# Designing a minibinder against a Streptomycetaceae helicase

The target is a helicase from Streptomycetaceae, or possibly one domain of it.

Target sequence: MRADRWTLTLAAAASREREGHLTVPRKHVEVVEHGGEAHEVKLGVARANARQRRATLAPERLDALTALGMRW

Starting binder sequence: NNLKGLSKKEKKSAKKVRKLYKKFLKEIKKLAKNIKKDEKFQDLAMKTFIKFYTAVLKQPPSPEARRIRREMRLTVIKALNQ

The predicted pose of the binder on its target:
Amino acid sequence: MRADRWTLTLAAAASREREGHLTVPRKHVEVVEHGGEAHEVKLGVARANARQRRATLAPERLDALTALGMRW
Amino acid sequence: NNLKGLSKKEKKSAKKVRKLYKKFLKEIKKLAKNIKKDEKFQDLAMKTFIKFYTAVLKQPPSPEARRIRREMRLTVIKALNQ
């Protein structure tokens, strides 16, 4: 999928819309629909990994997740 | 799209949200016309998406705001897959 570098951000936007926050269990999977296909995103794991690797995230991705309600 | 039965304040907020959506669509179209669809396009489209999506999030909660945010998510996903 061409959106692989941004898939976490899209899943975060969908979760924020549904829950009003991004504090999800590690086991949480978010389904994102595009191109007529359902994509299962392991948002809980991806969130934990992004927080652990915060210093290596590109500034624009860090800013996007922060704007969506990510707490670091 | 139906604004009937809404208070004056709710109608004003719905119109503002629709204006943000129109601007978002214009910017996405501009990127798609002027930039090769590679990583640079993806980054700029996502930057545009976050800018307008969060601007709508800052508006009072409403069915129209929720609808527009959903449309923004679908639009950017479609753009990234082309």

All structures here are computed, and every effect on binding is judged from a predicted interface rather than measured.

## 1. Y53V

The replacement Y53V is expected to enhance affinity over the starting design. On the binder's second helix, Y53 lies against target A13 and L68 and forms hydrogen bonds with target E17 and the A13 backbone. Valine keeps only a faint contact with L68, while binder R70 comes to rest against E17. A compact side chain may let the helices settle together more comfortably, outweighing the lost hydrogen bonds. This variant becomes the template, the best design so far, on which further replacements are made.

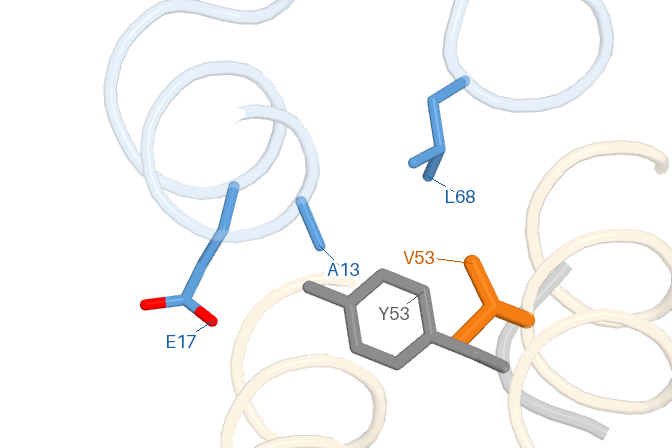
Y53V beside target A13, E17 and L68, with the old side chain in gray, the new one in orange and target residues in blue. These views use one predicted model apiece and draw its polar contacts as dashes; some don't hold up in repeat predictions, and the text doesn't count them.

## 2. D43H and I77P

With D43H and I77P, predicted binding is far weaker. In the template, binder D43 forms a salt bridge with target R5 and a hydrogen bond with target W6, while binder I77 sits against target L10 and H34. The variant cannot be placed reliably on the target, so its contacts are unknown. Histidine removes the negative charge facing R5, and proline tends to disrupt a helix, so either could be responsible. Neither is kept.

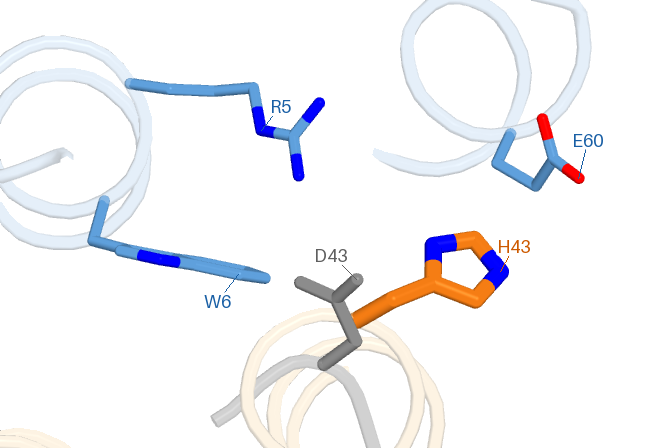
D43H with target R5, W6 and E60.

## 3. D38F, R70Q, V76A and Q82F

Together, D38F, R70Q, V76A and Q82F score far below the template, which stays in place. Binder R70 lies against target E17, binder V76 and Q82 just graze target L10 and R2 respectively, and binder D38 has no consistent partner. No dependable binding arrangement emerges for the variant. Losing a positive charge near E17 may matter, as may putting two hydrophobic rings in polar loop positions, but the effects cannot be separated.

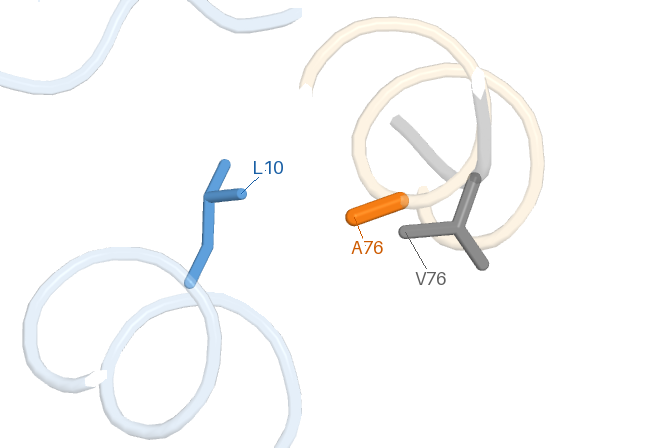
V76A with target L10.

## 4. R73I and L80V

The pair R73I and L80V is predicted to destabilize the complex severely. From the binder's third helix, R73 stretches across target A13 and A14 and forms a salt bridge with E17; binder L80 touches target M1. Arginine suits its patch because its hydrocarbon stem can cover alanines while its tip pairs with glutamate. Isoleucine has neither the reach nor the charge. That is a plausible cause, although the variant's position is uncertain and L80V may contribute. The template is unchanged.

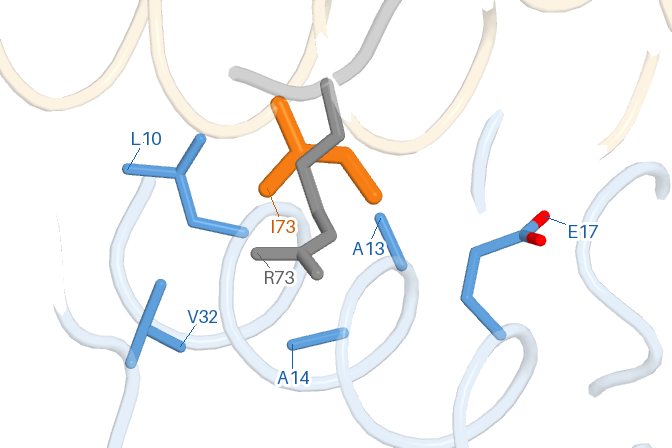
R73I with target L10, A13, A14, E17 and V32.

## 5. F41H and L80M

Combining F41H with L80M is expected to reduce affinity sharply, and both are dropped. Binder F41 makes no stable contact with the target in the template, and binder L80 rests on target M1. The variant has no trustworthy bound structure, and the old contacts do little to explain so large a loss. A more polar residue at position 41 might disturb the binder's own packing.

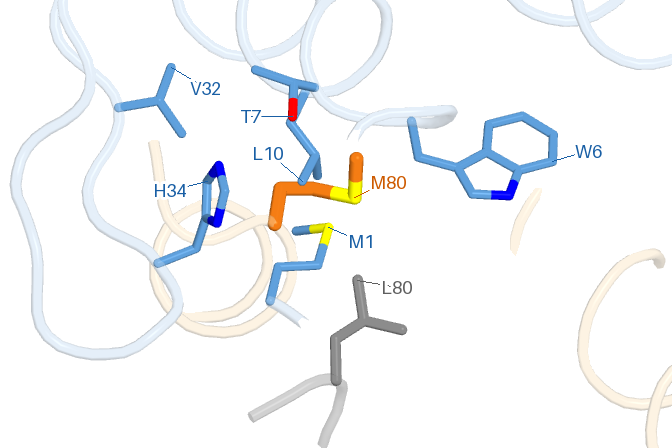
L80M, with the variant laid onto the template's pose, near target M1, W6, T7, L10, V32 and H34.

## 6. Q42R, M46E, K47F and Q82E

Predicted binding is much weaker after Q42R, M46E, K47F and Q82E. Binder M46 nestles against target W6, T9 and L10, and binder K47 forms a salt bridge with target E60; the two glutamines make only glancing contacts. Glutamate at 46 would bring a charge into a largely hydrophobic patch, and phenylalanine at 47 cannot form an ion pair. Both explanations are inferences, since the variant finds no clear place on the target. The template stands.

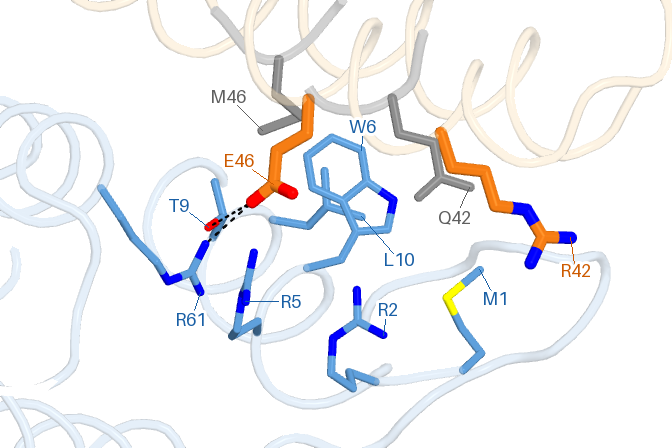
M46E and Q42R with target M1, R2, R5, W6, T9, L10 and R61.

## 7. L57Y and V76Y

The variant carrying L57Y and V76Y scores far below the template and is set aside. Binder L57 leans on target R16, and binder V76 brushes target L10. Where the tyrosines would sit is unresolved. Each is bulkier than the residue it replaces, so crowding at either site could keep the helices from seating.

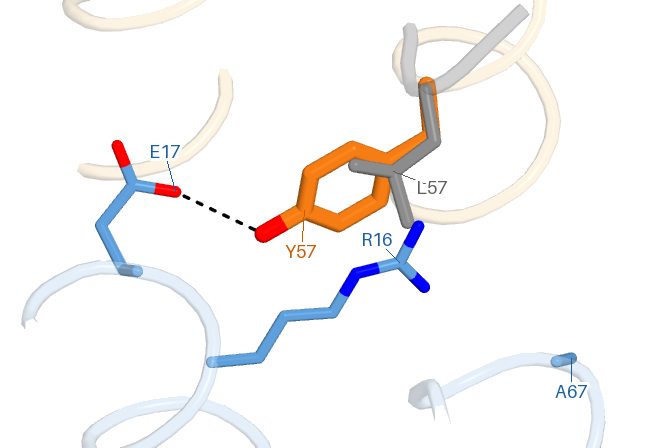
L57Y with target R16, E17 and A67.

## 8. Q42T and R69A

Making Q42T and R69A together is predicted to stabilize the complex. Binder T42 skims target R2, A3 and W6, just as the glutamine does. Binder R69, which forms a salt bridge with target E17 in the starting design, only grazes target R16 and E17 in the template, and alanine retains a light touch on E17. Elsewhere, binder N81 stops packing against target H34.

These contacts do not explain the gain, though smaller side chains may be easier to accommodate at the margins. Both replacements enter the template.

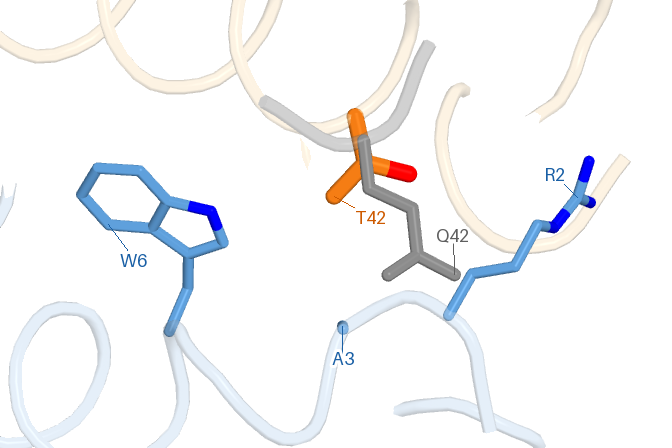
Q42T with target R2, A3 and W6.

## 9. T42W and A69Y

At the same positions, T42W and A69Y are expected to reduce affinity greatly. Light contacts become fuller ones: binder W42 presses on target R2 and A3, while binder Y69 lies against target A13, R16 and E17 and hydrogen-bonds to the A13 backbone. Binder R70 gains a salt bridge with E17 and binder N81 returns to target H34, but binder I50 loses target T9.

The large rings may shift the binder at the expense of its central packing. Added contacts evidently do not guarantee stronger predicted binding, and the template keeps T42 and A69.

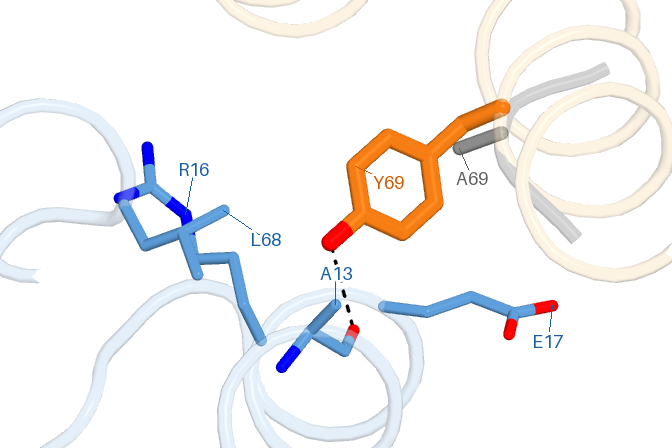
A69Y with target A13, R16, E17 and L68.

## 10. D43S

On its own, D43S makes predicted binding far weaker. Binder D43 has a salt bridge to target R5 and a hydrogen bond to target W6, although it lies close to the like charge of target E60. Serine hydrogen-bonds to R5 and E60 instead. Binder L80 also gains packing with target A3, and binder I50 parts from target T9.

Aspartate's links to R5 and W6 appear to be worth more than relief from repulsion, a reading that also fits the histidine in step 2. D43 stays.

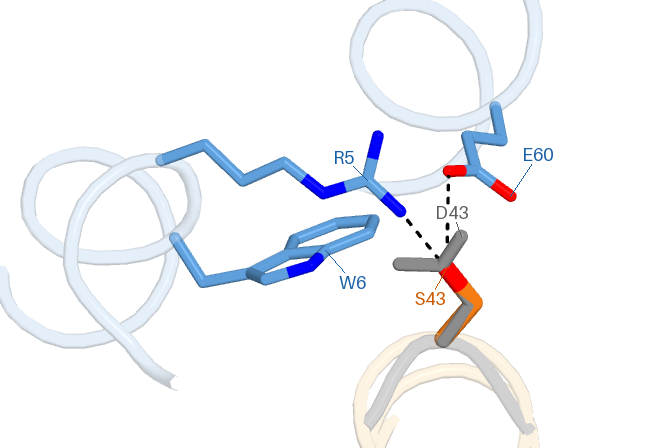
D43S with target R5, W6 and E60.

## 11. K37Y, T54E, R70S and R73W

The set K37Y, T54E, R70S and R73W is predicted to destabilize the complex greatly and is discarded. Binder K37 has no regular partner, binder T54 touches target A67, and binder R70 and R73 both meet target E17, the latter through a salt bridge. The variant yields no reliable complex. Removing both arginines from around E17 is a likely cost, and a glutamate facing the nonpolar A67 could be another.

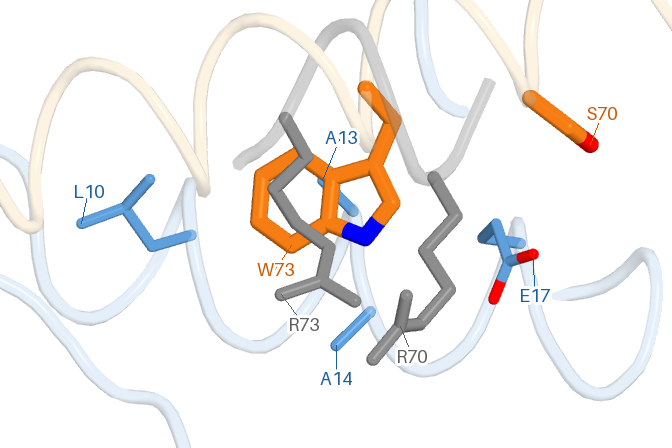
R73W and R70S with target L10, A13, A14 and E17.

## 12. A79Y

The single replacement A79Y leaves predicted binding about the same. Neither alanine nor tyrosine at this binder loop position makes a lasting contact with the target, which probably explains why the extra bulk is tolerated. The template keeps A79 at this step.

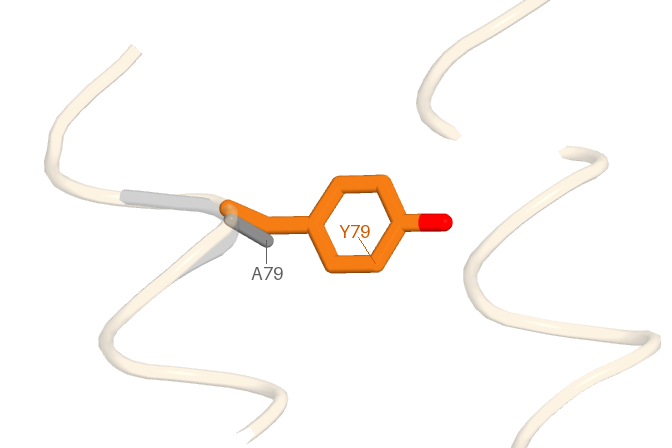
A79Y, with no target residue close enough to be drawn.

## 13. L57W

With L57W alone, the design scores far below the template. Binder L57 contacts target R16, whereas tryptophan reaches both R16 and E17. The effects spread along the second helix: binder K47 loses its packing against target E60, and binder I50 gains target W6 but loses target L68. A large ring here seems to push the helix out of its preferred fit, which would also be consistent with the tyrosine in step 7. Leucine is retained.

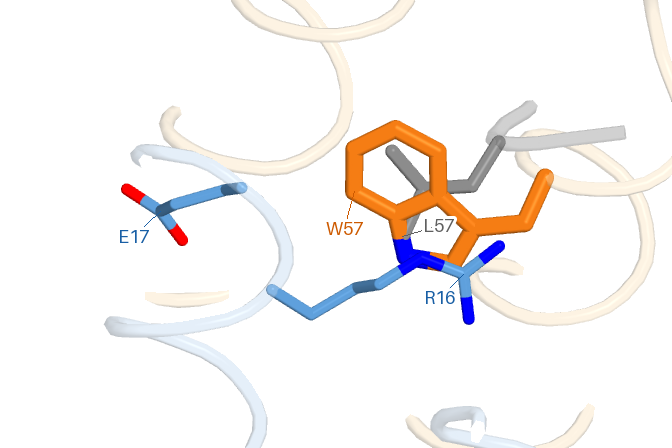
L57W with target R16 and E17.

## 14. M46A and R73Q

A steep fall in affinity is expected from M46A with R73Q. Alanine is too short to reproduce the packing of binder M46 against target W6, T9 and L10, and glutamine lacks the charge that pairs binder R73 with target E17. The variant has no well-defined bound position, and either loss could account for that. Neither replacement is carried forward.

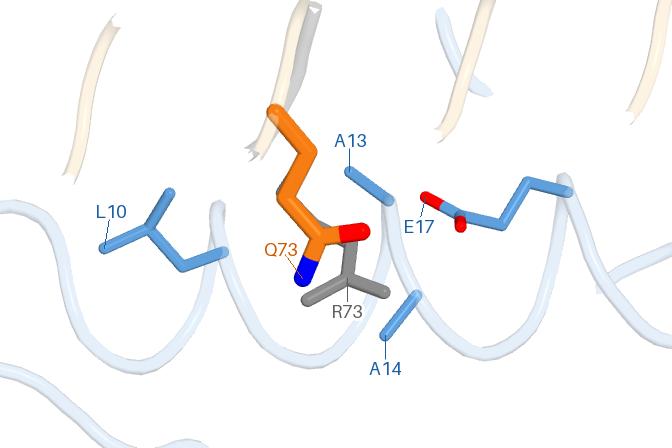
R73Q, with the variant laid onto the template's pose, near target L10, A13, A14 and E17.

## 15. R66K, A79Y, L80P and N81V

Predicted binding is stronger with R66K, A79Y, L80P and N81V. Binder K66 settles against target R18, which the arginine only brushes. In the binder's tail, V81 gives up the asparagine's hydrogen bond to the backbone of target G35 and packs against target M1, R2 and G35. Position 80 trades a faint contact with target A3 for one with M1, and position 79, previously unengaged, forms a backbone-to-backbone hydrogen bond with M1. Binder T42 and M46 also close on M1, and T42 on A3, while binder R73 loses target A13.

The tail appears to reorganize around the start of the target chain, perhaps helped by proline's rigidity. No single replacement can take the credit, and A79Y alone makes little difference in step 12. All four join the template.

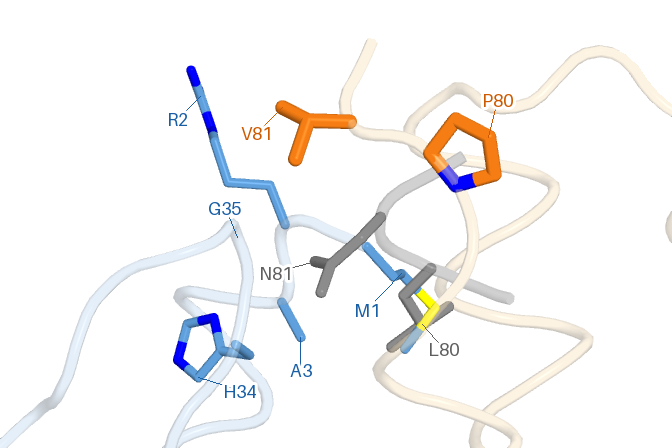
N81V and L80P with target M1, R2, A3, H34 and G35.

## 16. F49L and R70Q

Pairing F49L with R70Q is predicted to destabilize the complex markedly, so the template holds. Binder F49 covers target A13, and binder R70 lies along target E17; the variant's contacts cannot be assigned with confidence. Leucine may cover the small alanine less well than a flat ring, and glutamine removes a positive charge near the glutamate. Every variant that replaces R70 fares poorly, but each carries other changes too.

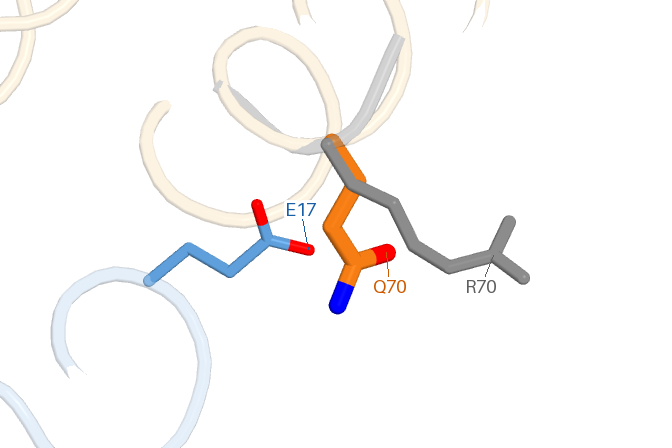
R70Q, with the variant laid onto the template's pose, near target E17.

## The final design and what the target wants

The best design is the template from step 15, carrying Q42T, Y53V, R66K, R69A, A79Y, L80P and N81V. It scores far above the starting design, and its interface is predicted with confidence.

Final binder sequence: NNLKGLSKKEKKSAKKVRKLYKKFLKEIKKLAKNIKKDEKFTDLAMKTFIKFVTAVLKQPPSPEAKRIAREMRLTVIKYPVQ

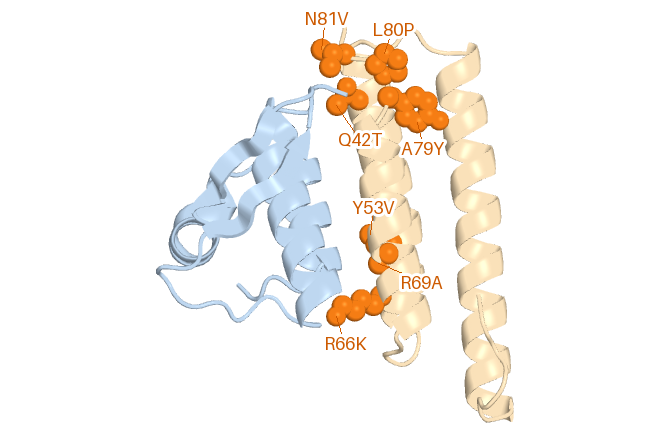
The whole final complex, with the target in pale blue, the binder in pale orange and side chains that differ from the start as orange spheres.

The predictions favor a hydrophobic center on the binder's second helix: M46 against target M1, W6 and L10, F49 over target A13, and I50 against target T9, A64 and L68. Complementary charges flank it, with binder E39 and D43 pairing with target R5, and binder K47 with target E60. Of these, aspartate at 43 has the most direct support, since it is tested alone.

On the third helix, the favored design keeps R70 and R73 beside target E17, K66 against target R18, and a nonpolar I77 on target L10 and H34. Binder I77 and Y79 hold target M1 through backbone hydrogen bonds, with binder V81 packed alongside. These preferences rest on grouped replacements, so individual contributions are less certain.

The predictions also favor modest side chains at the binder's margins: threonine at 42, valine at 53, leucine at 57 and alanine at 69. They argue against a large ring at 57, rings at 42 and 69 together, and removing the charges that face target R5 and E17. More tentatively, they disfavor a charged or very short residue at binder position 46 and proline at 77. Preserving the fit of the central helix appears to matter more than adding contacts with bulky side chains.